# Side-chain chemistry of a minibinder against a Pseudoalteromonas DUF1888 protein

The site on this DUF1888 domain-containing protein from Pseudoalteromonas posed a mixed chemical problem. A binder had to cover leucine, phenylalanine and alanine side chains without depriving the neighbouring threonines, asparagines and acidic residues of hydrogen-bond partners.

Target sequence: MSESQTYNFTVNVTLNTENEAVFTYFQDGQQVSGGGTVNERNSLGIYTLDDATVDAGFQFTGAKFANLEGDCEQDFSFKVTNDGQAIEIADTDENSGTACMIFIVECNGTSYESADPQIKNED

Starting minibinder, 83 residues: SVDLYGMSLDELLEEVIEAIYAALSVIEKLSKKNAEGARKFFDNAMKAVENEKDEEKKKKMLRGAYYFAMVIYLQAMEELKRQ

Here is the predicted structure of the unmutated complex.
């Protein structure tokens, strides 16, 4: 039996001048891509909206996964937690490939999607 | 610098409305369509504030709206400088 690895990210959402959502990811106070390469089984990514984003009325409603290479999208699942302030992304890493992970948030009746990050599953 | 945390609800509301107006005015110089979209976002945010009963929650929501208005304003000003 192996222990799963948990990765914690803080997420900021803003709007650009074209009314598109801009997702920015942070880990340990430093801006990161929000994705990366996973080479371990059964990892868990926890993405938590920062205070400014929550104060503006944003909450997670879900996520979408799509293969870019291979068929690893089937390794991913999500669970919205903490009343929409966080989303958990589970990755079994059973299939090699690269997938787009798209977060879905809602603010005051309007839904927004992230551009990416990408997650690469390796053996 | 504006200290939002020391303001009364009325003071905060005035600051937020002023920030929204400034942001929308600059965006309109770039695109009337995009200014209309931003206006709808802030209209919905302000409706949510009006519907909230708890004063401390109202203040948090107003500070969130102020943050978004300032982020959008600064980005719009940078885009204008490139023209």
């Amino acid at each position: 039996m192996s222990e799963s690895q948990t990765y914690n990210f803080t997420v900021n959402v803003t709007l650009n001048t074209e009314n598109e959502a801009v997702f920015t990811y942070f880990q340990d106070g430093q801006q990161v891509s929000g994705g990366g390469t996973v080479n371990e089984r059964n990892s868990l990514g926890i993405y938590t909206l920062d205070d400014a984003t929550v104060d503006a009325g944003f909450q997670f409603t879900g996520a979408k996964f799509a293969n870019l290479e291979g068929d690893c999208e089937q390794d991913f699942s999500f669970k919205v937690t903490n009343d929409g302030q966080a989303i958990e992304i589970a990755d079994t890493d059973e299939n090699s490939g690269t997938a787009c992970m798209i977060f879905i948030v809602e603010c005051n009746g309007t839904s927004y999607e992230s551009a990416d990050p990408q997650i690469k599953n390796e053996d | 610098s504006v200290d939002l945390y020391g303001m009364s609800l009325d003071e905060l509301l005035e600051e937020v409305i002023e920030a929204i107006y400034a942001a929308l005015s600059v965006i309109e110089k770039l695109s009337k369509k995009n200014a209309e979209g931003a206006r709808k976002f802030f209209d919905n945010a302000m409706k949510a504030v009006e519907n909230e009963k708890d004063e401390e929650k109202k203040k948090k929501m107003l500070r969130g709206a102020y943050y978004f208005a300032m982020v959008i304003y600064l980005q719009a000003m940078e885009e204008l400088k490139r023209q």

Binder helix 3 lay along target residues Asn12 to Thr17 and reached target Ala52, Ala56 and Phe58. Binder helix 2 met target Leu15, Phe58, Cys107 and the stretch from Thr17 to Asn19. All structures, and all gains, losses and ties in binding, were computed rather than measured.

Each design was made from the baseline, the best design up to that point. Mutated residues always belong to the binder, and their contact partners to the target.

## 1. Ala48→Gly, Val71→Phe, Ile72→Gln, Glu79→Val

Ala48 grazed target Asn108, Val71 rested on Thr14, Ile72 lay against Leu15, and Glu79 hydrogen-bonded to Thr17. Predicted binding went down sharply, and the starting design remained the baseline. The variant could not be placed reliably on the target. Crowding by Phe71 or a helix loosened by glycine may have contributed.

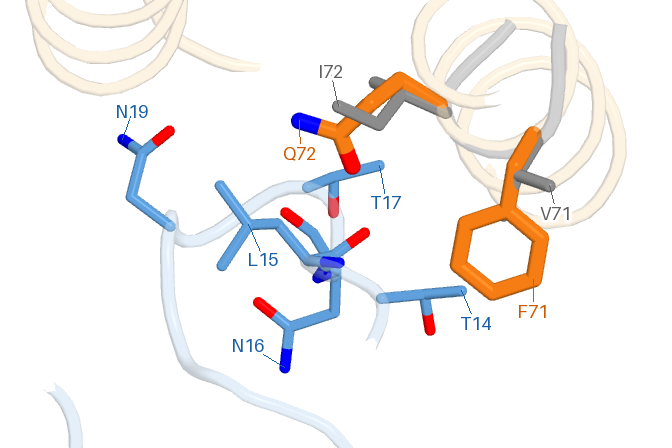
Val71→Phe and Ile72→Gln, overlaid on the earlier pose near target Thr14, Leu15 and Asn19, with old side chains gray, new ones orange and target residues blue. Throughout, dashed lines are the polar contacts of just the one model drawn; a bond that most other predictions lack is treated as absent in the text.

## 2. Asn34→His, Asn44→Leu, Phe68→Tyr, Ile72→Val

Asn34 contacted target Thr17, Glu18 and Asn19, while Asn44 brushed Asn108 and Thr110. Phe68 covered Thr14, Leu15, Ala56 and Phe58, and Ile72 met Leu15. Versus the baseline, this design was predicted to bind far worse. No dependable binding mode emerged, although burying a tyrosine hydroxyl in a largely nonpolar patch was one possible cost.

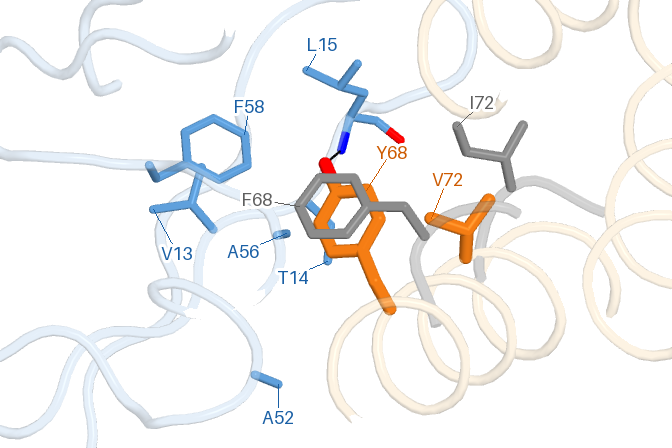
Phe68→Tyr and Ile72→Val beside target Thr14, Leu15, Ala56 and Phe58.

## 3. Gly37→Ala, Phe41→Trp, Asn44→Met, Ala48→Leu

Phe41 sat against target Leu15, Phe58 and Cys107. Gly37 lightly touched Asn19, and Asn44 and Ala48 skimmed Asn108. Against the baseline, the design was expected to lose heavily on binding. Its placement was uncertain, but every mutation added bulk, which may have held helix 2 away from the target.

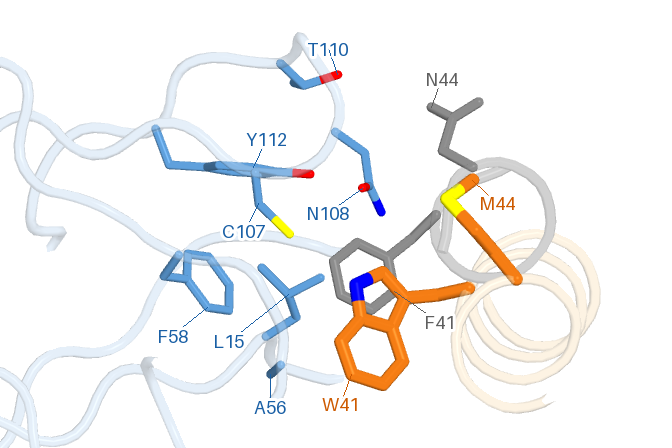
Phe41→Trp and Asn44→Met with target Leu15, Phe58, Cys107 and Asn108.

## 4. Asn44→Asp, Phe68→Glu, Ile72→Val, Gln75→Tyr

Asn44 lay at the margin near target Asn108, Phe68 and Ile72 shared Leu15, and Gln75 leaned on Asn16 and Thr17. With these mutations in the sequence, computed affinity was much lower. The complex was poorly defined. Glu68 was a plausible cause, since a carboxylate gives up water at great cost on a nonpolar surface.

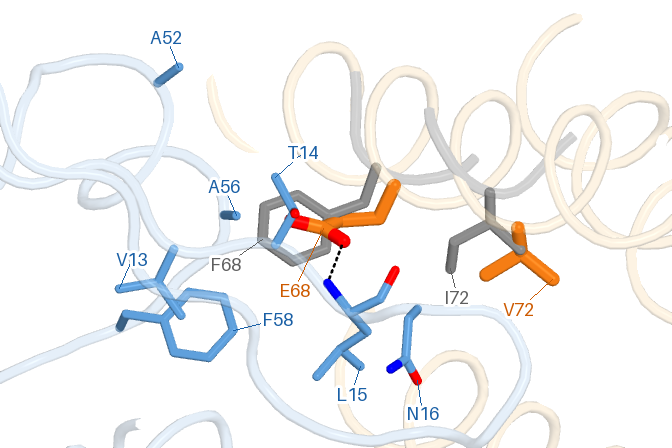
Phe68→Glu and Ile72→Val near target Leu15, Ala56 and Phe58.

## 5. Glu55→Pro, Ile72→Phe, Met77→Tyr, Lys81→Leu

Of these binder residues, only Ile72 had a persistent partner, target Leu15. Modelled binding fell steeply, with no trustworthy arrangement of the complex. A ring at position 72 may have been too large, or proline may have disturbed helix 3, but the effects could not be separated.

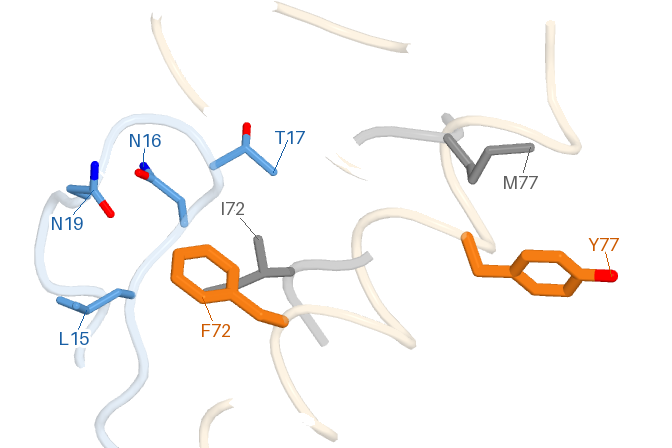
Ile72→Phe and Met77→Tyr with target Leu15, Asn16, Thr17 and Asn19.

## 6. Gly64→Tyr

Gly64 made glancing contact with target Ala52, Asp55 and Ala56. Versus the baseline, Gly64→Tyr was computed to bind far worse. The variant had no well-defined position on the target. Glycine probably let helix 3 approach the target helix closely, leaving no room for a ring.

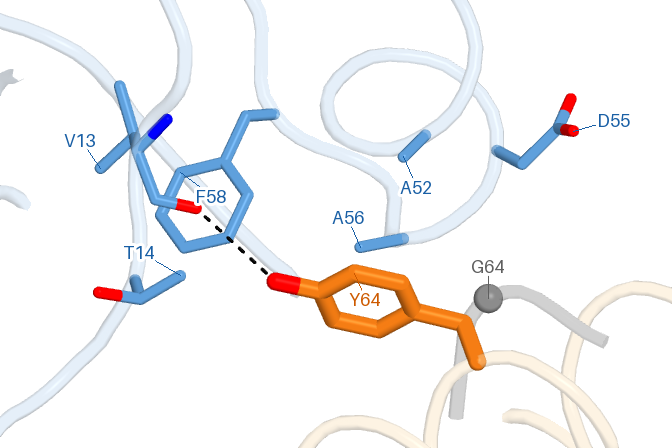
Gly64→Tyr opposite target Ala52, Asp55 and Ala56.

## 7. Gln75→Asn

Gln75 lay across target Asn16 and Thr17. Against the baseline, Gln75→Asn lost by a wide margin in predicted binding. Asn75 kept no lasting contact, and binder Glu79 also stopped packing against Thr17. Drawing the amide back by one methylene apparently loosened this end of the interface.

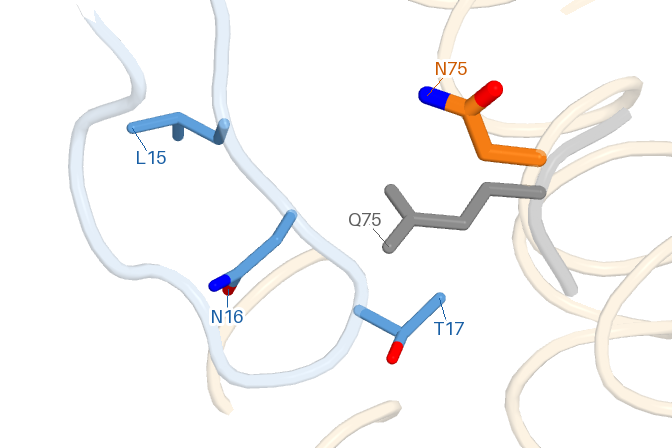
Gln75→Asn beside target Leu15, Asn16 and Thr17.

## 8. Lys60→Ile

Lys60 only just reached target Asp55. Once isoleucine replaced it, expected affinity was much lower, and the binding mode became uncertain. So light a contact did not readily explain the loss, although lysine may have supplied longer-range attraction to the acidic target.

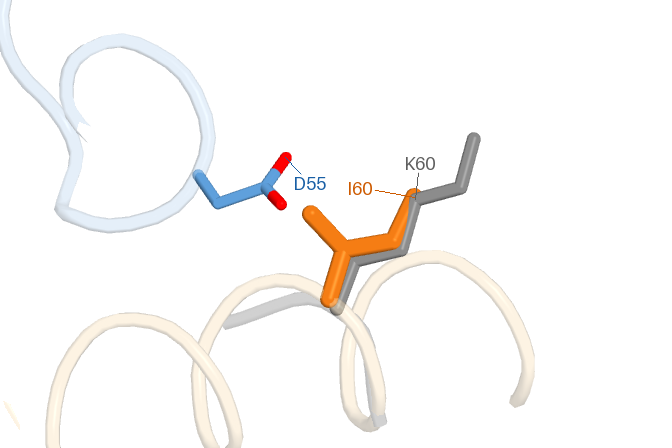
Lys60→Ile, overlaid on the earlier pose, with target Asp55.

## 9. Ile72→Gln

Ile72 made nonpolar contact with target Leu15. Predicted binding stayed about level, and the mutation was not adopted. Gln72 lightly touched Leu15, Asn16, Thr17 and Asn19, suggesting that this position bordered enough polar surface to accommodate an amide.

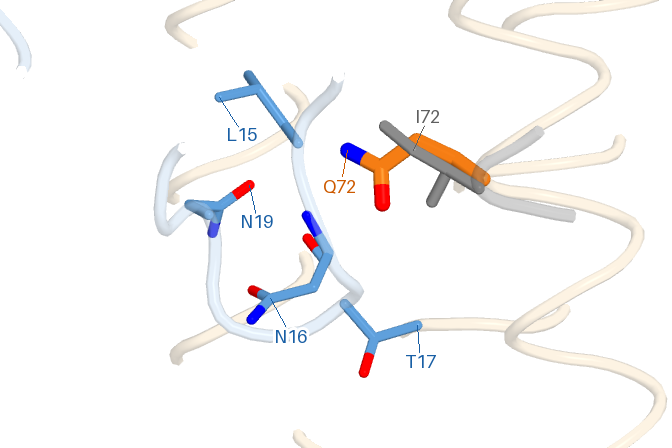
Ile72→Gln among target Leu15, Asn16, Thr17 and Asn19.

## 10. Gly64→Asn

Gly64 faced target Ala52, Asp55 and Ala56 with little direct contact. Versus the baseline, the asparagine variant was predicted to bind far worse. It could not be positioned with confidence. As with tyrosine, lack of space was the likely reason, even for this smaller, polar side chain.

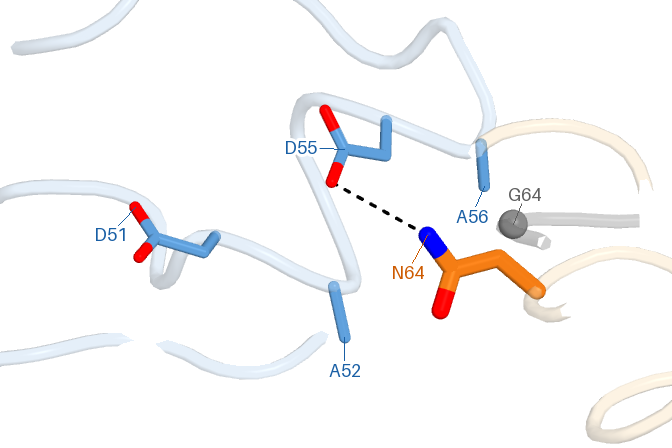
Gly64→Asn facing target Asp51, Ala52, Asp55 and Ala56.

## 11. Phe68→Ile

Phe68 spanned target Thr14, Leu15, Ala56 and Phe58. Against the baseline, Phe68→Ile won by a large margin in computed binding and was carried forward. Ile68 rested on Thr14 and Ala56, so broader contact did not explain the gain. A compact, nonpolar side chain may have let helix 3 seat more comfortably than the ring did.

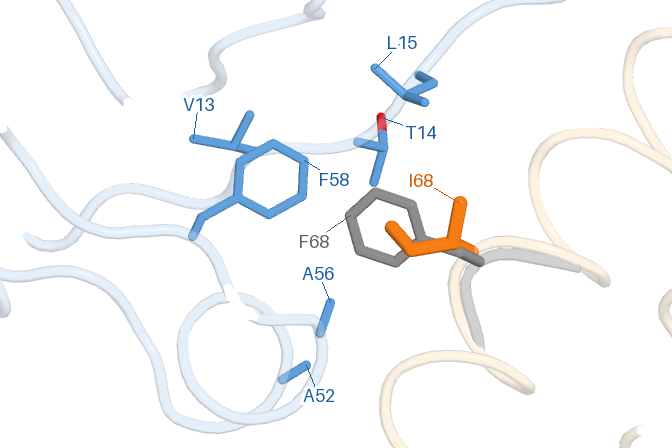
Phe68→Ile with target Thr14, Leu15, Ala56 and Phe58.

## 12. Val2→Pro, Ala65→Thr, Ile72→Gln, Met77→Glu

Val2 and Met77 had no regular partners, Ala65 grazed target Ala56, and Ile72 met Leu15. With these mutations in place, predicted affinity was higher, and all four joined Ile68 in the new baseline.

Gln72 still lay against Leu15 and added hydrogen bonds to Asn19 and the Asn16 backbone, while binder Ala38 lost its backbone bond to Asn19. Thr65 remained marginal, and Pro2 and Glu77 stayed off the interface. The new bonds were a plausible source of the gain, but Ile72→Gln alone had been neutral in design 9, so Ile68 or the accompanying mutations may have mattered.

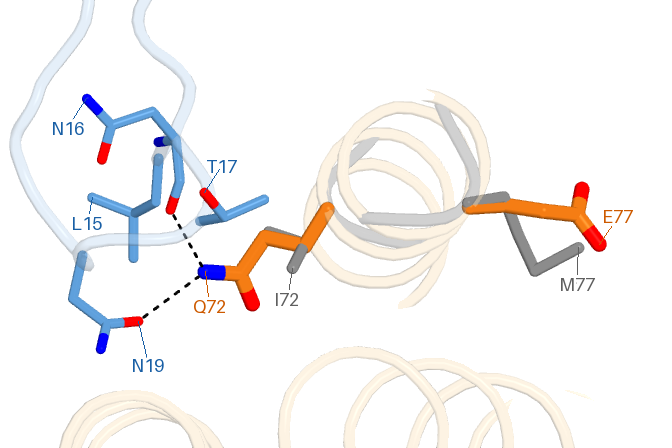
Ile72→Gln and Met77→Glu with target Leu15, Asn16, Thr17 and Asn19.

## 13. Ile27→Val, Ala38→Leu, Ile68→Gln, Tyr73→His

In this baseline, Ile68 sat on target Leu15 and Ala56. Ile27 brushed Thr17, Ala38 brushed Asn19, and Tyr73 had no consistent contact. Modelled binding went down, and the baseline was retained.

Gln68 hydrogen-bonded to the backbone of Val13 and Leu15 and rested on Thr14 and Ala56. Leu38 contacted Leu15 and formed a backbone bond to Asn19. However, binder Gln72 lost its bond to Asn19, and binder Asn34 its packing with Glu18. The added bonds may not have repaid those losses and the burial of an amide.

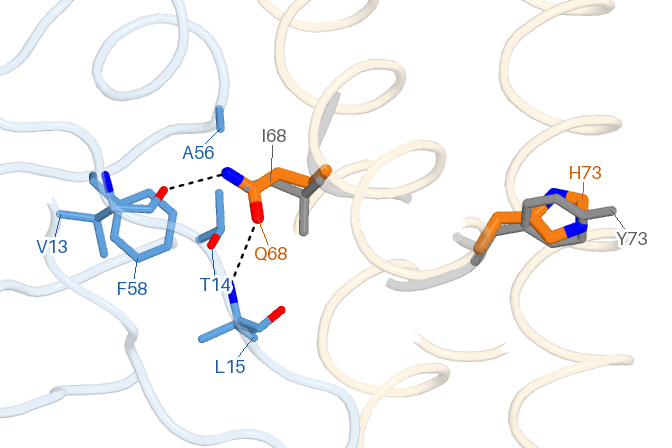
Ile68→Gln and Tyr73→His with target Val13, Thr14, Leu15 and Ala56.

## 14. Gln75→Tyr

Gln75 still contacted target Asn16 and Thr17. Versus the baseline, Gln75→Tyr was expected to bind about equally well, and it was not kept. Tyr75 lay on Leu15 and Asn16, while binder Leu30 gained contact with Thr17 and binder Ile68 with Phe58. One packing arrangement apparently replaced another of similar value.

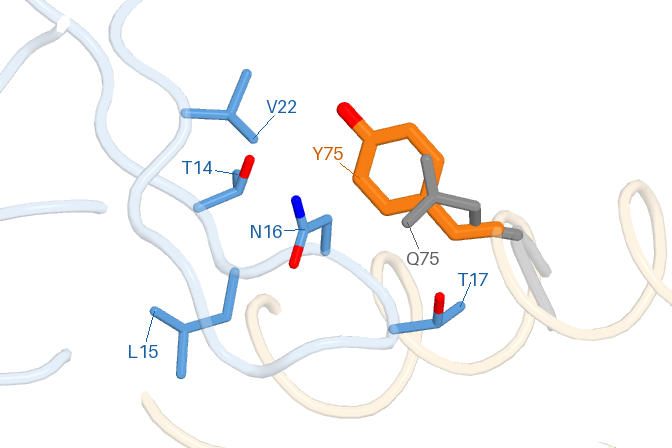
Gln75→Tyr near target Leu15, Asn16, Thr17 and Val22.

## 15. Gln75→Ile

This mutation removed the amide lying on target Asn16 and Thr17. Against the baseline, it roughly tied in predicted binding, so glutamine stayed. Ile75 packed against Thr17 alone. Together with the tyrosine and asparagine results, this suggested that staying in contact mattered more than the amide, although asparagine was tested on an earlier baseline.

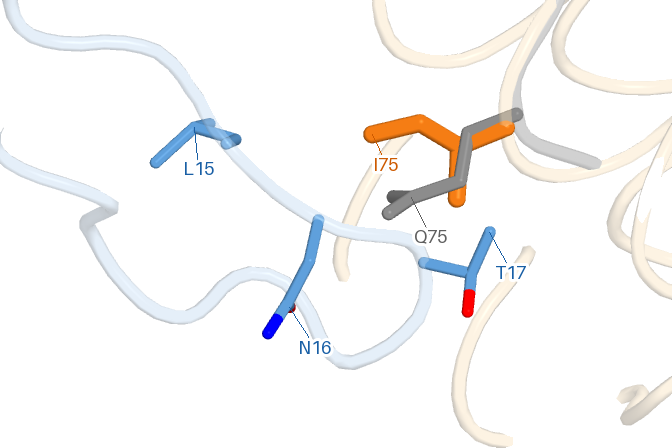
Gln75→Ile beside target Leu15, Asn16 and Thr17.

## 16. Ala19→Glu, Gly64→Ala, Ile68→Gln, Ala69→Met

Binder Ala19 and Ala69 lacked stable contacts, Gly64 skimmed the target helix, and Ile68 touched Leu15 and Ala56. Once these mutations were in the sequence, computed affinity was much lower.

Ala64 pressed on Asp55 and Ala56, Gln68 again bonded to the backbone of Val13 and Leu15, and binder Ala38 regained its bond to Asn19. Glu19 and Met69 found no partners. Binder Tyr67 lost its hydrogen bond to Asn12 and its contact with Ala52, and binder Asn34 left Glu18. Even a methyl group at position 64 may have shifted helix 3, though alanine was not tested alone.

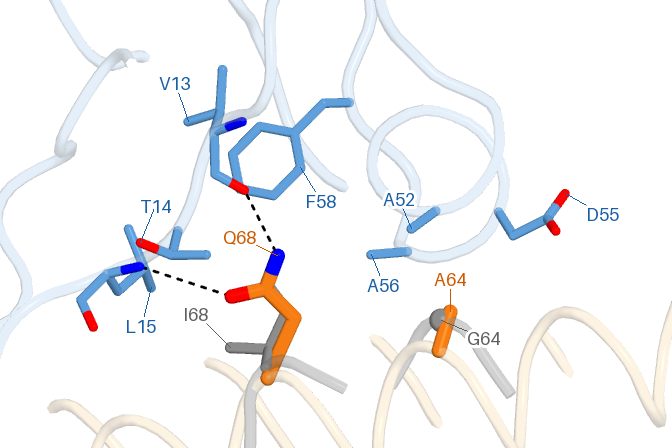
Ile68→Gln and Gly64→Ala with target Val13, Leu15, Asp55 and Ala56.

## 17. Gly37→Tyr, Asn44→Gln, Ala45→Gly, Lys60→Leu

Gly37 grazed target Asn19, Asn44 and Ala45 bordered Asn108, and Lys60 now rested on Asp55. Predicted binding went down.

Tyr37 lay against Asn19, Gln44 against Asn108 and Leu60 against Asp55, while Gly45 remained peripheral. Binder Leu30 gained contact with Thr17, but binder Asn34 lost both its packing and its hydrogen bond there. That disruption, or removal of the lysine charge as in design 8, may have outweighed the added packing.

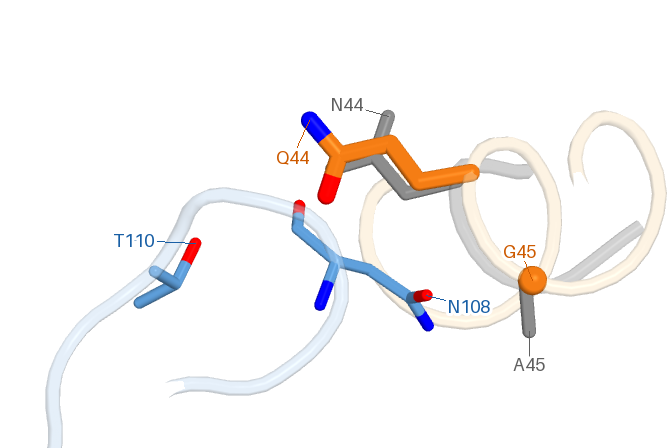
Asn44→Gln and Ala45→Gly near target Asn108 and Thr110.

## 18. Glu79→Asn

Glu79 leaned on target Thr17 and hydrogen-bonded to it. Versus the baseline, Glu79→Asn was modelled to bind about as well, and glutamate was retained. Asn79 kept the hydrogen bond without the packing, which suggested that a negative charge was unnecessary here.

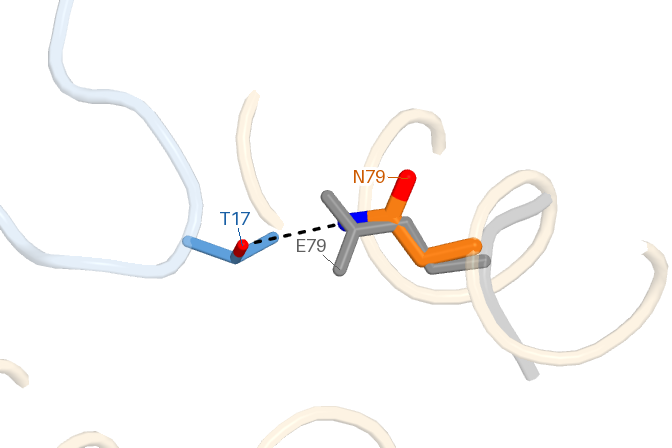
Glu79→Asn next to target Thr17.

## Overall result and preferences of the site

Design 12 was the best overall, carrying Val2→Pro, Ala65→Thr, Phe68→Ile, Ile72→Gln and Met77→Glu. It was predicted to bind far better than the starting design, with a confidently modelled interface.

Final sequence: SPDLYGMSLDELLEEVIEAIYAALSVIEKLSKKNAEGARKFFDNAMKAVENEKDEEKKKKMLRGTYYIAMVQYLQAEEELKRQ

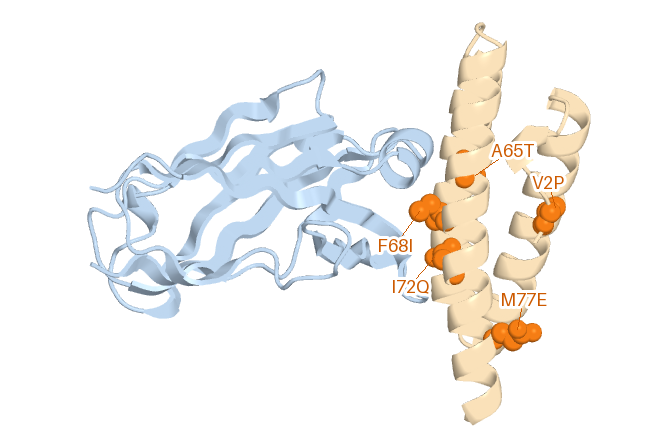
The final complex, with the target pale blue, the binder pale orange and side chains that differ from the start as orange spheres.

The predictions favored a nonpolar centre with polar contacts around it. Binder Ile68, the only isolated improvement, gave target Leu15 and Ala56 a compact aliphatic partner. Beside it, binder Phe41 covered target Leu15, Phe58 and Cys107, Val71 met Thr14, and Tyr67 bonded to Asn12, although none of these three was varied alone.

Along target Asn16 to Asn19, the favored design offered hydrogen bonds from binder Asn34, Gln72 and Glu79, with asparagine also acceptable at 79. Position 75 accepted glutamine, tyrosine or isoleucine, each of which stayed in contact. Opposite the target helix, the predictions favored glycine at binder position 64 and lysine at 60.

They disfavored larger side chains at 64, an aliphatic residue at 60 and asparagine at 75. Every design with a polar or charged group at 68 also lost predicted binding, always alongside other mutations, even when that group formed new hydrogen bonds.